Editing a nanobody against ribosomal protein uS15c

The target is small ribosomal subunit protein uS15c from Mamiellales, possibly a single domain of it: MTRPNLDDESIQMFKTGPNDTGSSSLQIALLTKRIESLTEHLLVNKKDYACQRGLRILLGQRSRLMKYLMKKDRAEYERVMDGLNLRIKSA

The starting nanobody, numbered sequentially along its chain: EVQLVESGGGLVEAGGSLRLSCVASGLTGPISALAWFRQVPGQEREFVSHISFFGDRTYYADSVKGRFTISRDNAKNAMYLQMNELKPDDTAVYYCAARDIFSTDVSADGLFDFWGQGTQVTVSS

Predicted complex (target, then binder):
Amino acid sequence: MTRPNLDDESIQMFKTGPNDTGSSSLQIALLTKRIESLTEHLLVNKKDYACQRGLRILLGQRSRLMKYLMKKDRAEYERVMDGLNLRIKSA
Amino acid sequence: EVQLVESGGGLVEAGGSLRLSCVASGLTGPISALAWFRQVPGQEREFVSHISFFGDRTYYADSVKGRFTISRDNAKNAMYLQMNELKPDDTAVYYCAARDIFSTDVSADGLFDFWGQGTQVTVSS
Repeated sequence: MTRPNLDDESIQMFKTGPNDTGSSSLQIALLTKRIESLTEHLLVNKKDYACQRGLRILLGQRSRLMKYLMKKDRAEYERVMDGLNLRIKSA
Repeated sequence: EVQLVESGGGLVEAGGSLRLSCVASGLTGPISALAWFRQVPGQEREFVSHISFFGDRTYYADSVKGRFTISRDNAKNAMYLQMNELKPDDTAVYYCAARDIFSTDVSADGLFDFWGQGTQVTVSS
């Protein structure tokens, strides 16, 4: 399984500034791309237990970073969550 | 509460096309994964298609590859499934499904936490 490249255009919006190479926000985005890739694999390869274990590890890593960010910078946490998700405001 | 609402189903002749939509509402947290499934009564739900958050990666079950196209519009919190060259074997209730970003379940049956009520697609000869 390949880690996403830090220069990947799809993750640039999560950088906290032009020089960001390792912020919690960026790492959450990188983990999310890896998680999606493993999830896609498991939808077809349901018995790939090594992949299931890898996915579980990545989910735990992202969860810890998200909890950390929420405590340290609530506004940035919300920016990252909006960028990661489908959102519809109630009418 | 998170609600996923499917629409666009109906009756269509073999060889025809339909476009399904899934719109999410009531979100209180992020939804990390979106997929389409289908189910014929008395059978297990079958994976149809998945699209990544960024829309740069798509996946299709072999039975629909080349005929179905998944897409998403994050500004509208919507996911779409364009179904072309429909066959009687495509007849099913189609569900959209989403994964809670905080979910830790990695089993095939537990990958998705939220499900819509389904939309019927019927393909006649």

All structures and outcomes here are computed predictions, and none has been tested by experiment.

The first candidate makes the binder edits G26S and G29E in CDR1 and S107A in CDR3. The old residues only graze the target, at I88, R87 and Q52 respectively. Computed against the starting design, the set is flat for binding. S26 finds no lasting partner, E29 brushes target N85, A107 still grazes Q52, and binder I101 stops packing against target R62. The edited positions seem too peripheral to matter, and the start remains the incumbent.

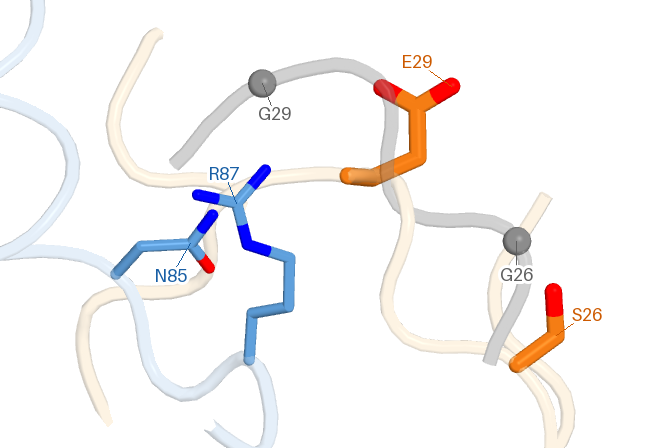
G26S and G29E near target N85 and R87, with old side chains gray, new ones orange and target residues blue. These views use one predicted model apiece and draw its polar contacts as dashes; the text goes by what most predictions agree on, which may be fewer bonds.

The next candidate is G29R, at the CDR1 glycine that skims target R87. This change does not appreciably alter the binder's predicted affinity. R29 brushes target N85, and framework N77 gains a hydrogen bond to the backbone of target I88. With either charge tolerated, position 29 probably faces mostly solvent. The edit is dropped.

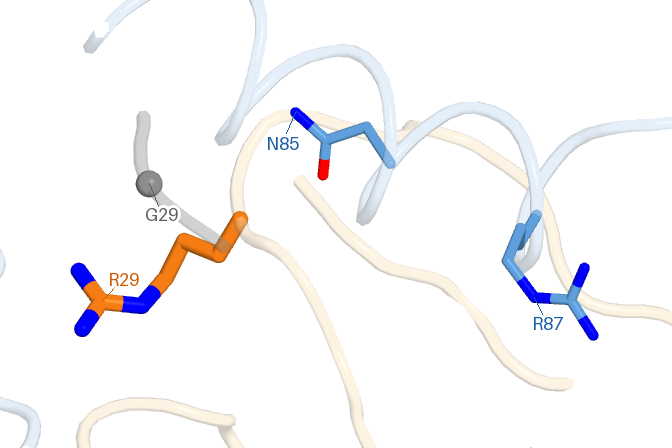
G29R with target N85 and R87.

L27A shortens a CDR1 leucine that rests against target R87. Modelled against the target, the variant shows essentially no change in affinity. A27 holds no steady contact, which suggests that the leucine's contact is worth little. The incumbent stays.

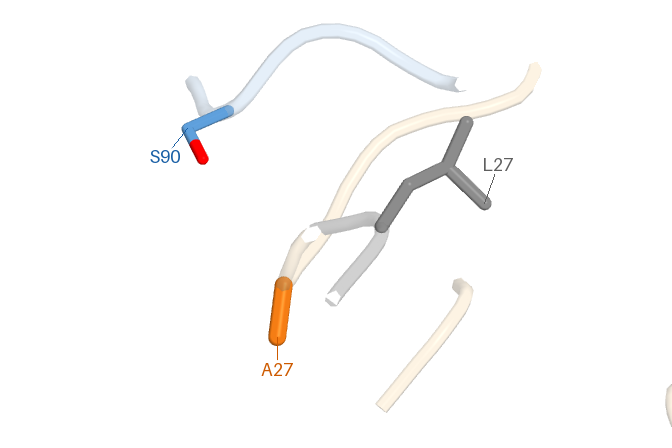
L27A with target S90, the old binder overlaid on the new pose.

H50M in CDR2 comes with V106L and L111E in CDR3. H50 lies against target E40 and L43, V106 against Q52, L55 and R56, and L111 against L42 and L43. In the model, these edits render the binder less sticky toward the target. No reliable pose emerges, so there are no new contacts to read. A carboxylate beside the target's leucines is a plausible cost, but the edits cannot be separated, and all are dropped.

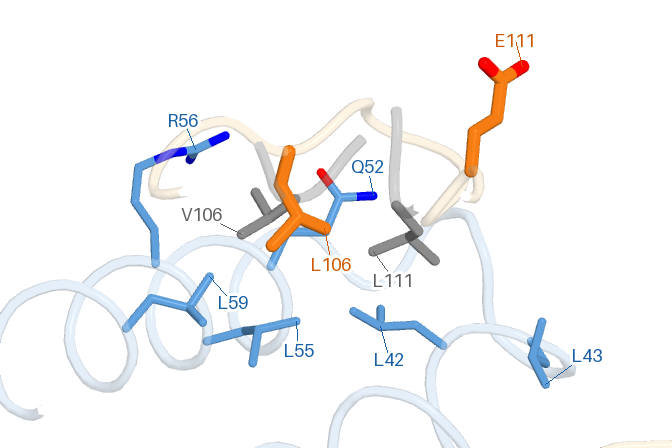
V106L and L111E with target L42, L43, Q52, L55, R56 and L59.

G55L adds a side chain at a CDR2 glycine that has no regular contact with the target. Computed against the incumbent, it is strongly positive for binding. The leucine lies along a target helix at K33, E36 and S37, and the binder settles into a different pose. Framework E44 gains a salt bridge to target K46, while binder F47 and F53 reach target V44 and I88. F53 gives up target L84 and its backbone hydrogen bond to E36, and binder D56 loses its salt bridge to target K33. Lysine and glutamate have nonpolar stems, and covering them probably helps, though the new pose may contribute as much. G55L becomes the incumbent.

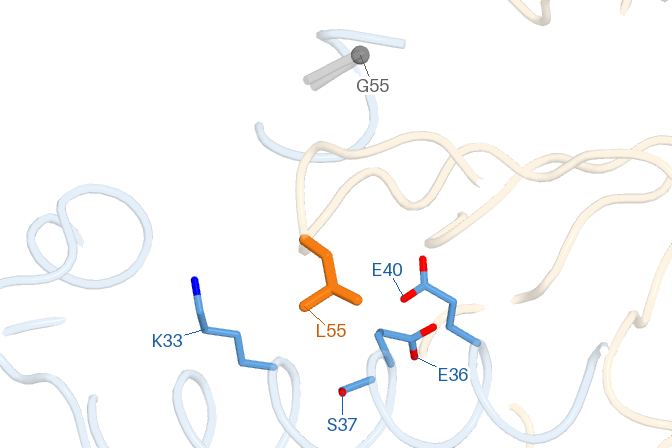
G55L with target K33, E36, S37 and E40, the old binder overlaid on the new pose.

The following candidate combines F54W in CDR2 with S103R and L111G in CDR3. F54 sits among target F14, A29, T32, K33 and L84, S103 grazes L59, and L111 now rests on T39. Together the changes decrease predicted affinity. W54 reaches target E36 and R87 and R103 hydrogen bonds to T39, but G111 hardly meets T39, and binder P30, I31 and V106 each lose a contact. The bulky ring or the missing leucine could be responsible. None of the edits is kept.

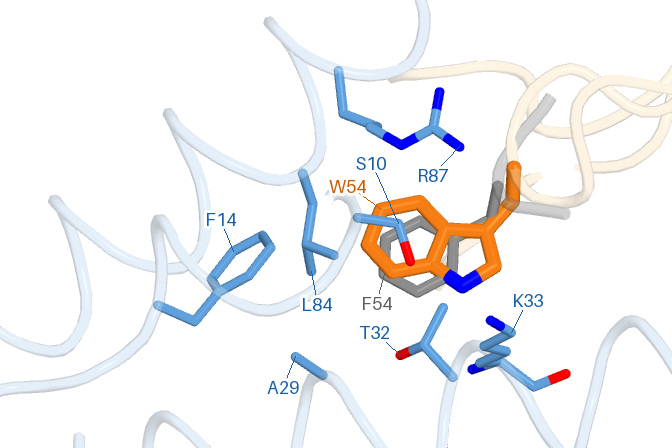
F54W with target S10, F14, A29, T32, K33, L84 and R87.

P30V, I101A and L111T are tried together. P30 in CDR1 touches target M81. In CDR3, I101 contacts target T32 and L84 and hydrogen bonds through its backbone to R62, while L111 meets T39. The variant shows a predicted loss in affinity. V30 moves to target L86, T111 moves to target L55, and A101 retains only the backbone bond. Binder F47, F53 and R57 also lose packing. Shrinking the CDR3 side chains likely leaves nonpolar surface uncovered, though no edit is isolated. The incumbent holds.

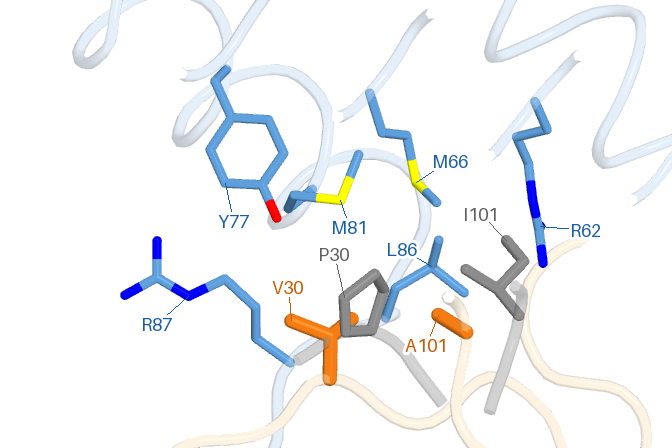
P30V and I101A with target R62, M66, Y77, M81, L86 and R87, the old binder overlaid on the new pose.

G29W puts a large ring at the CDR1 glycine, which now skims target N85. In the model, it leaves the binder no more or less sticky. W29 finds no stable partner, again suggesting an exposed position, and the edit is set aside.

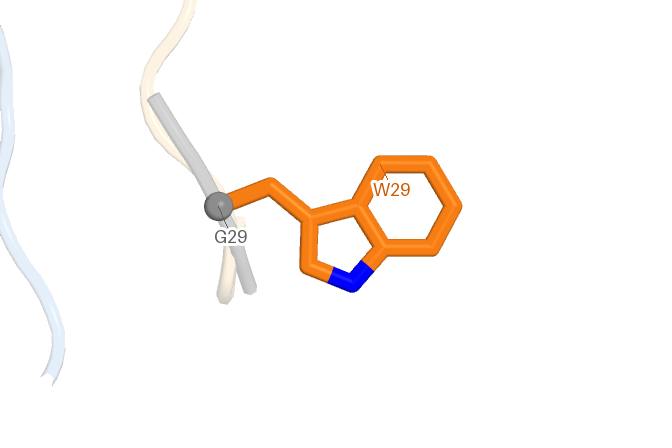
G29W, with the old binder overlaid on the new pose and no target residue near enough to draw.

F102L replaces a CDR3 ring that lies against target M66 and M81. Computed against the incumbent, it is flat for binding. L102 makes no lasting contact. Elsewhere, binder S52 gains a hydrogen bond to target E40, binder L111 regains target L43, and binder R57 stops packing against E40. Either the methionine contacts add little or the gains offset their loss. F102 stays.

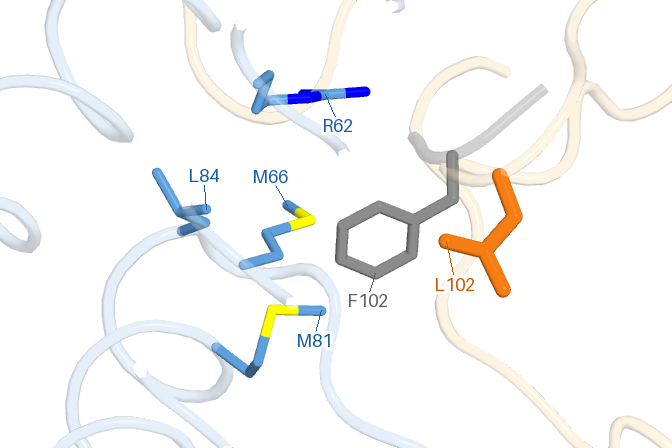
F102L with target R62, M66, M81 and L84.

F54V trims the CDR2 phenylalanine that touches target F14, A29, T32, K33 and L84. The change increases the binder's predicted affinity. V54 sits against target T32, K33 and E36. Binder L55 extends to target E40, binder R99 meets E36, and framework R45 forms a backbone hydrogen bond with target K46, while binder P30 and R57 each lose some packing. A compact branched side chain probably lets the loop seat more closely on the helix. F54V joins G55L in the incumbent.

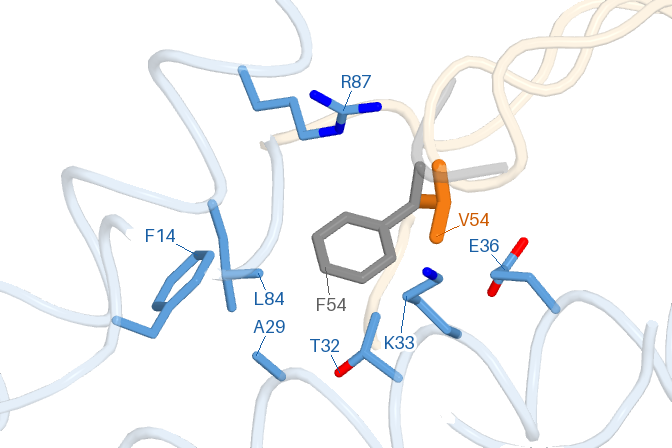
F54V with target F14, A29, T32, K33, E36, L84 and R87.

V106T introduces a hydroxyl at the CDR3 valine that contacts target Q52, L55 and R56. Modelled against the target, the variant shows no clear change in affinity. T106 keeps target L55 and R56 and hydrogen bonds to R56, but loses Q52. Threonine is shaped much like valine, and the new bond may only repay the cost of displacing water. The valine is retained.

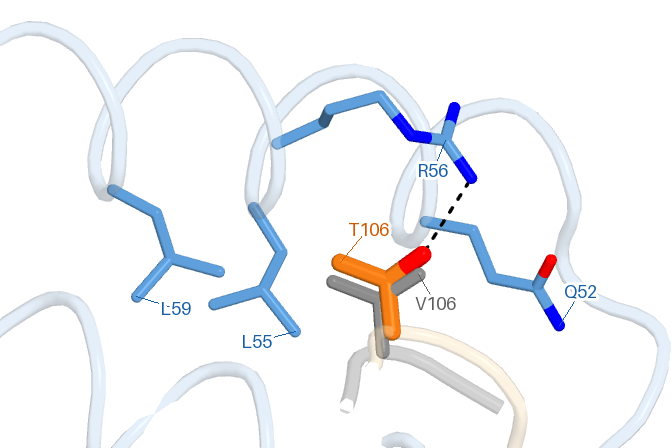
V106T with target Q52, L55, R56 and L59.

L111K places a positive charge at the CDR3 leucine, currently against target T39 and L42. In the model, it renders the binder far less sticky. K111 has no settled contact and the binder changes position, so that its L55 and Y59 lose target E40 and its R99 loses target E36. This edit stands alone, so position 111 clearly matters to the prediction. The likely reason is that a charged group cannot be buried cheaply on this largely nonpolar patch. It is dropped.

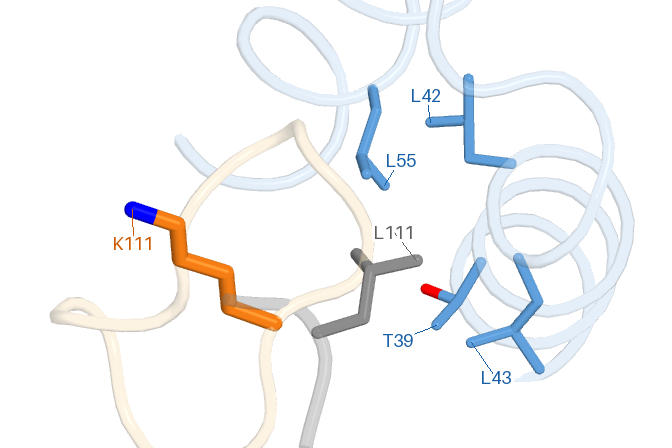
L111K with target T39, L42, L43 and L55.

L111M edits the same leucine, with the same contacts to target T39 and L42. Computed against the incumbent, it is flat for binding. M111 keeps both and adds target L43, while binder R45 loses its backbone bond to target K46. The site appears to need nonpolar bulk more than leucine's exact shape. The incumbent is unchanged.

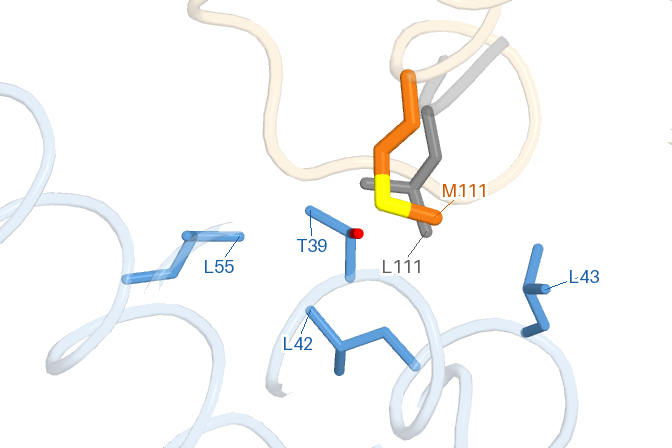
L111M with target T39, L42, L43 and L55.

Y59N in CDR2 is joined by S107K and L111P in CDR3. Y59 covers target E40 and V44, S107 skims Q52, and L111 meets T39 and L42. The changes sharply decrease predicted affinity, and the model cannot place the binder with confidence. Asparagine removes a ring from the helix face, and proline may distort CDR3 at a sensitive position, but blame cannot be assigned. All are discarded.

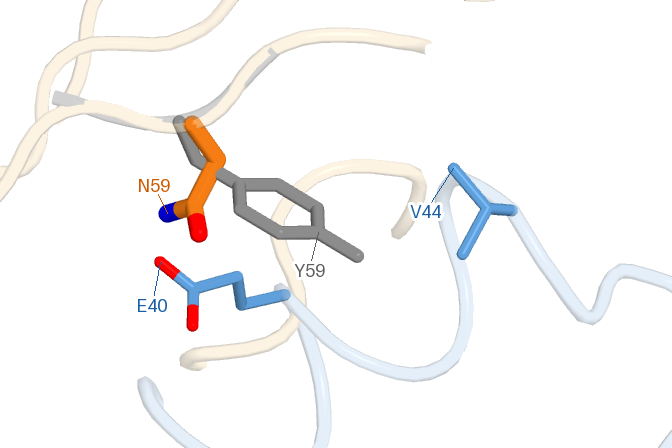
Y59N with target E40 and V44, the variant overlaid on the earlier design's pose.

Another candidate carries V54I and Y59H in CDR2 and I101L in CDR3. V54 touches target T32, K33 and E36, and Y59 touches E40 and V44. I101 contacts T32, L84 and I88, with its backbone bond to R62. The variant shows a predicted gain in affinity. I54 keeps the valine's partners and adds target I88 and a backbone hydrogen bond to R87. H59 preserves the tyrosine's contacts, and L101 retains R62 and L84. Framework R72 and N74 now hydrogen bond to the backbone of target I88 and K89, and binder D56 meets target A91, although binder P30, S32 and R45 each lose a contact. A better hold on the target's C-terminal end may explain the gain, which belongs to the edits as a set. All three enter the incumbent.

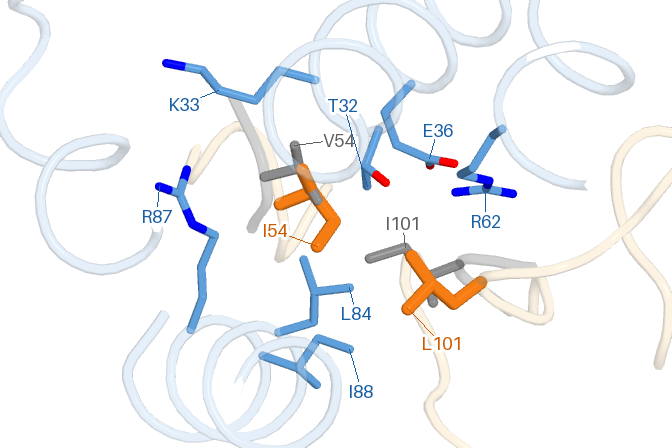
V54I and I101L with target T32, K33, E36, R62, L84, R87 and I88.

H59Y restores the CDR2 tyrosine, alongside L101G and S103P in CDR3. H59 rests on target E40 and V44, L101 contacts L84 and bonds to R62, and S103 grazes L59. In the model, the edits render the binder less sticky. Y59 touches only E40, G101 keeps only the backbone bond, and P103 meets target L59. The binder is repositioned, bringing its P30 against target N85, L86 and R87 but pulling its F53 off I88 and A91. As with I101A, losing the side chain at 101 is a suspect, though neither edit is tested alone. The incumbent stands.

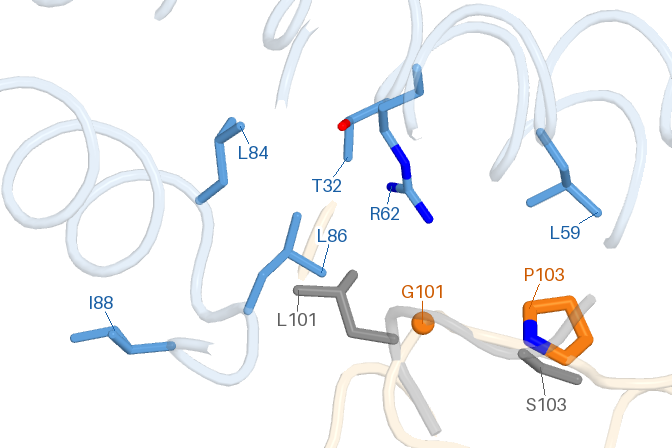
L101G and S103P with target T32, L59, R62, L84, L86 and I88.

D56S in CDR2 comes with V106T and A108P in CDR3. D56 touches target A91, V106 touches Q52, L55 and R56, and A108 touches K46. Computed against the incumbent, the set is flat for binding. S56 only skims target R87 and A91, and T106 gives up Q52, which P108 picks up while keeping K46. These look like small, even trades, and none is carried forward.

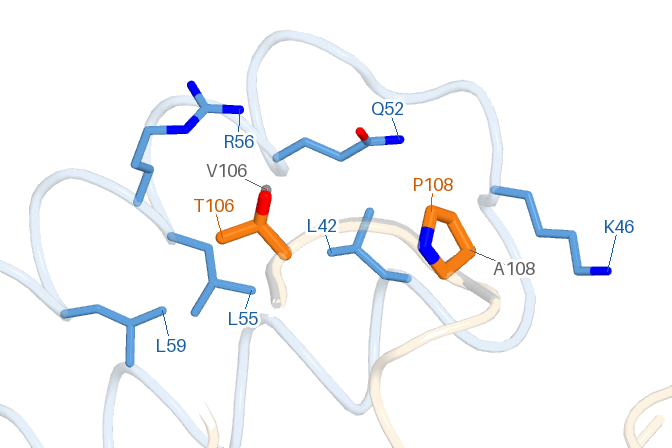
V106T and A108P with target L42, K46, Q52, L55, R56 and L59.

D56S is then tried alone, removing the CDR2 carboxylate next to target A91. The change does not noticeably alter predicted affinity. S56 again just brushes target R87 and A91, so the aspartate's charge seems dispensable in this pose. The incumbent is kept.

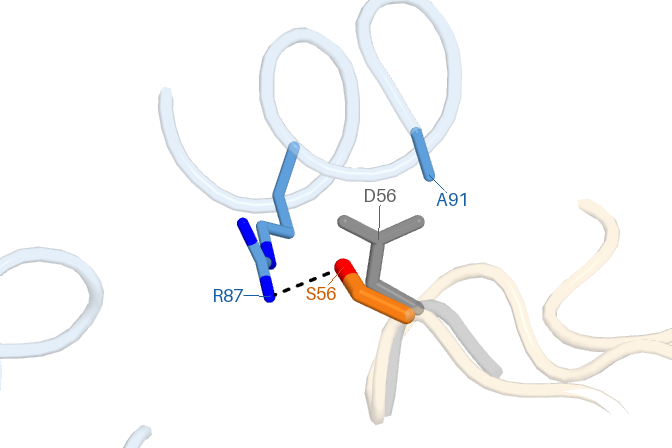
D56S with target R87 and A91.

The best design overall carries F54I, G55L, Y59H and I101L. It is predicted to bind far better than the start, with a confidently modelled interface.

Its sequence is: EVQLVESGGGLVEAGGSLRLSCVASGLTGPISALAWFRQVPGQEREFVSHISFILDRTHYADSVKGRFTISRDNAKNAMYLQMNELKPDDTAVYYCAARDLFSTDVSADGLFDFWGQGTQVTVSS

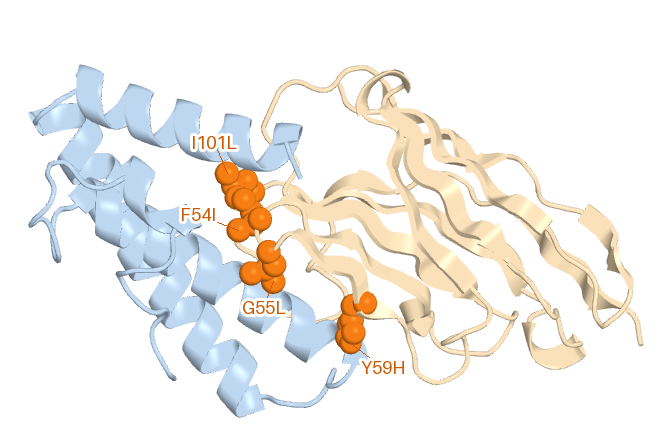
The final complex, with the target pale blue, the binder pale orange and side chains that differ from the start as orange spheres.

The predictions favor a binder that covers the target's helical face from T32 to V44 with well-fitted nonpolar side chains. The clearest preferences are in CDR2: leucine over glycine at 55, lying across target E36, S37 and E40, and a branched aliphatic residue over a large ring at 54. A ring at binder 59, tyrosine or histidine, covers target E40 and V44. In CDR3, position 111 favors leucine or methionine near target T39 and L42, and position 101 appears to suit leucine or isoleucine against target L84.

Polar contacts surround this packing in the final model, though their individual worth is not isolated. Binder R99 and R57 pair with target E36 and E40, binder E44 and D109 pair with target K46, and framework R72 and N74 hold the target's C-terminal backbone. Binder positions 26, 27, 29, 56, 102 and 106 accept the single or combined edits described as flat, without predicted benefit. Above all, the predictions argue against a charge at binder 111, and more tentatively against shrinking the side chains at 101 and 111 or replacing the ring at 59 with a small polar group.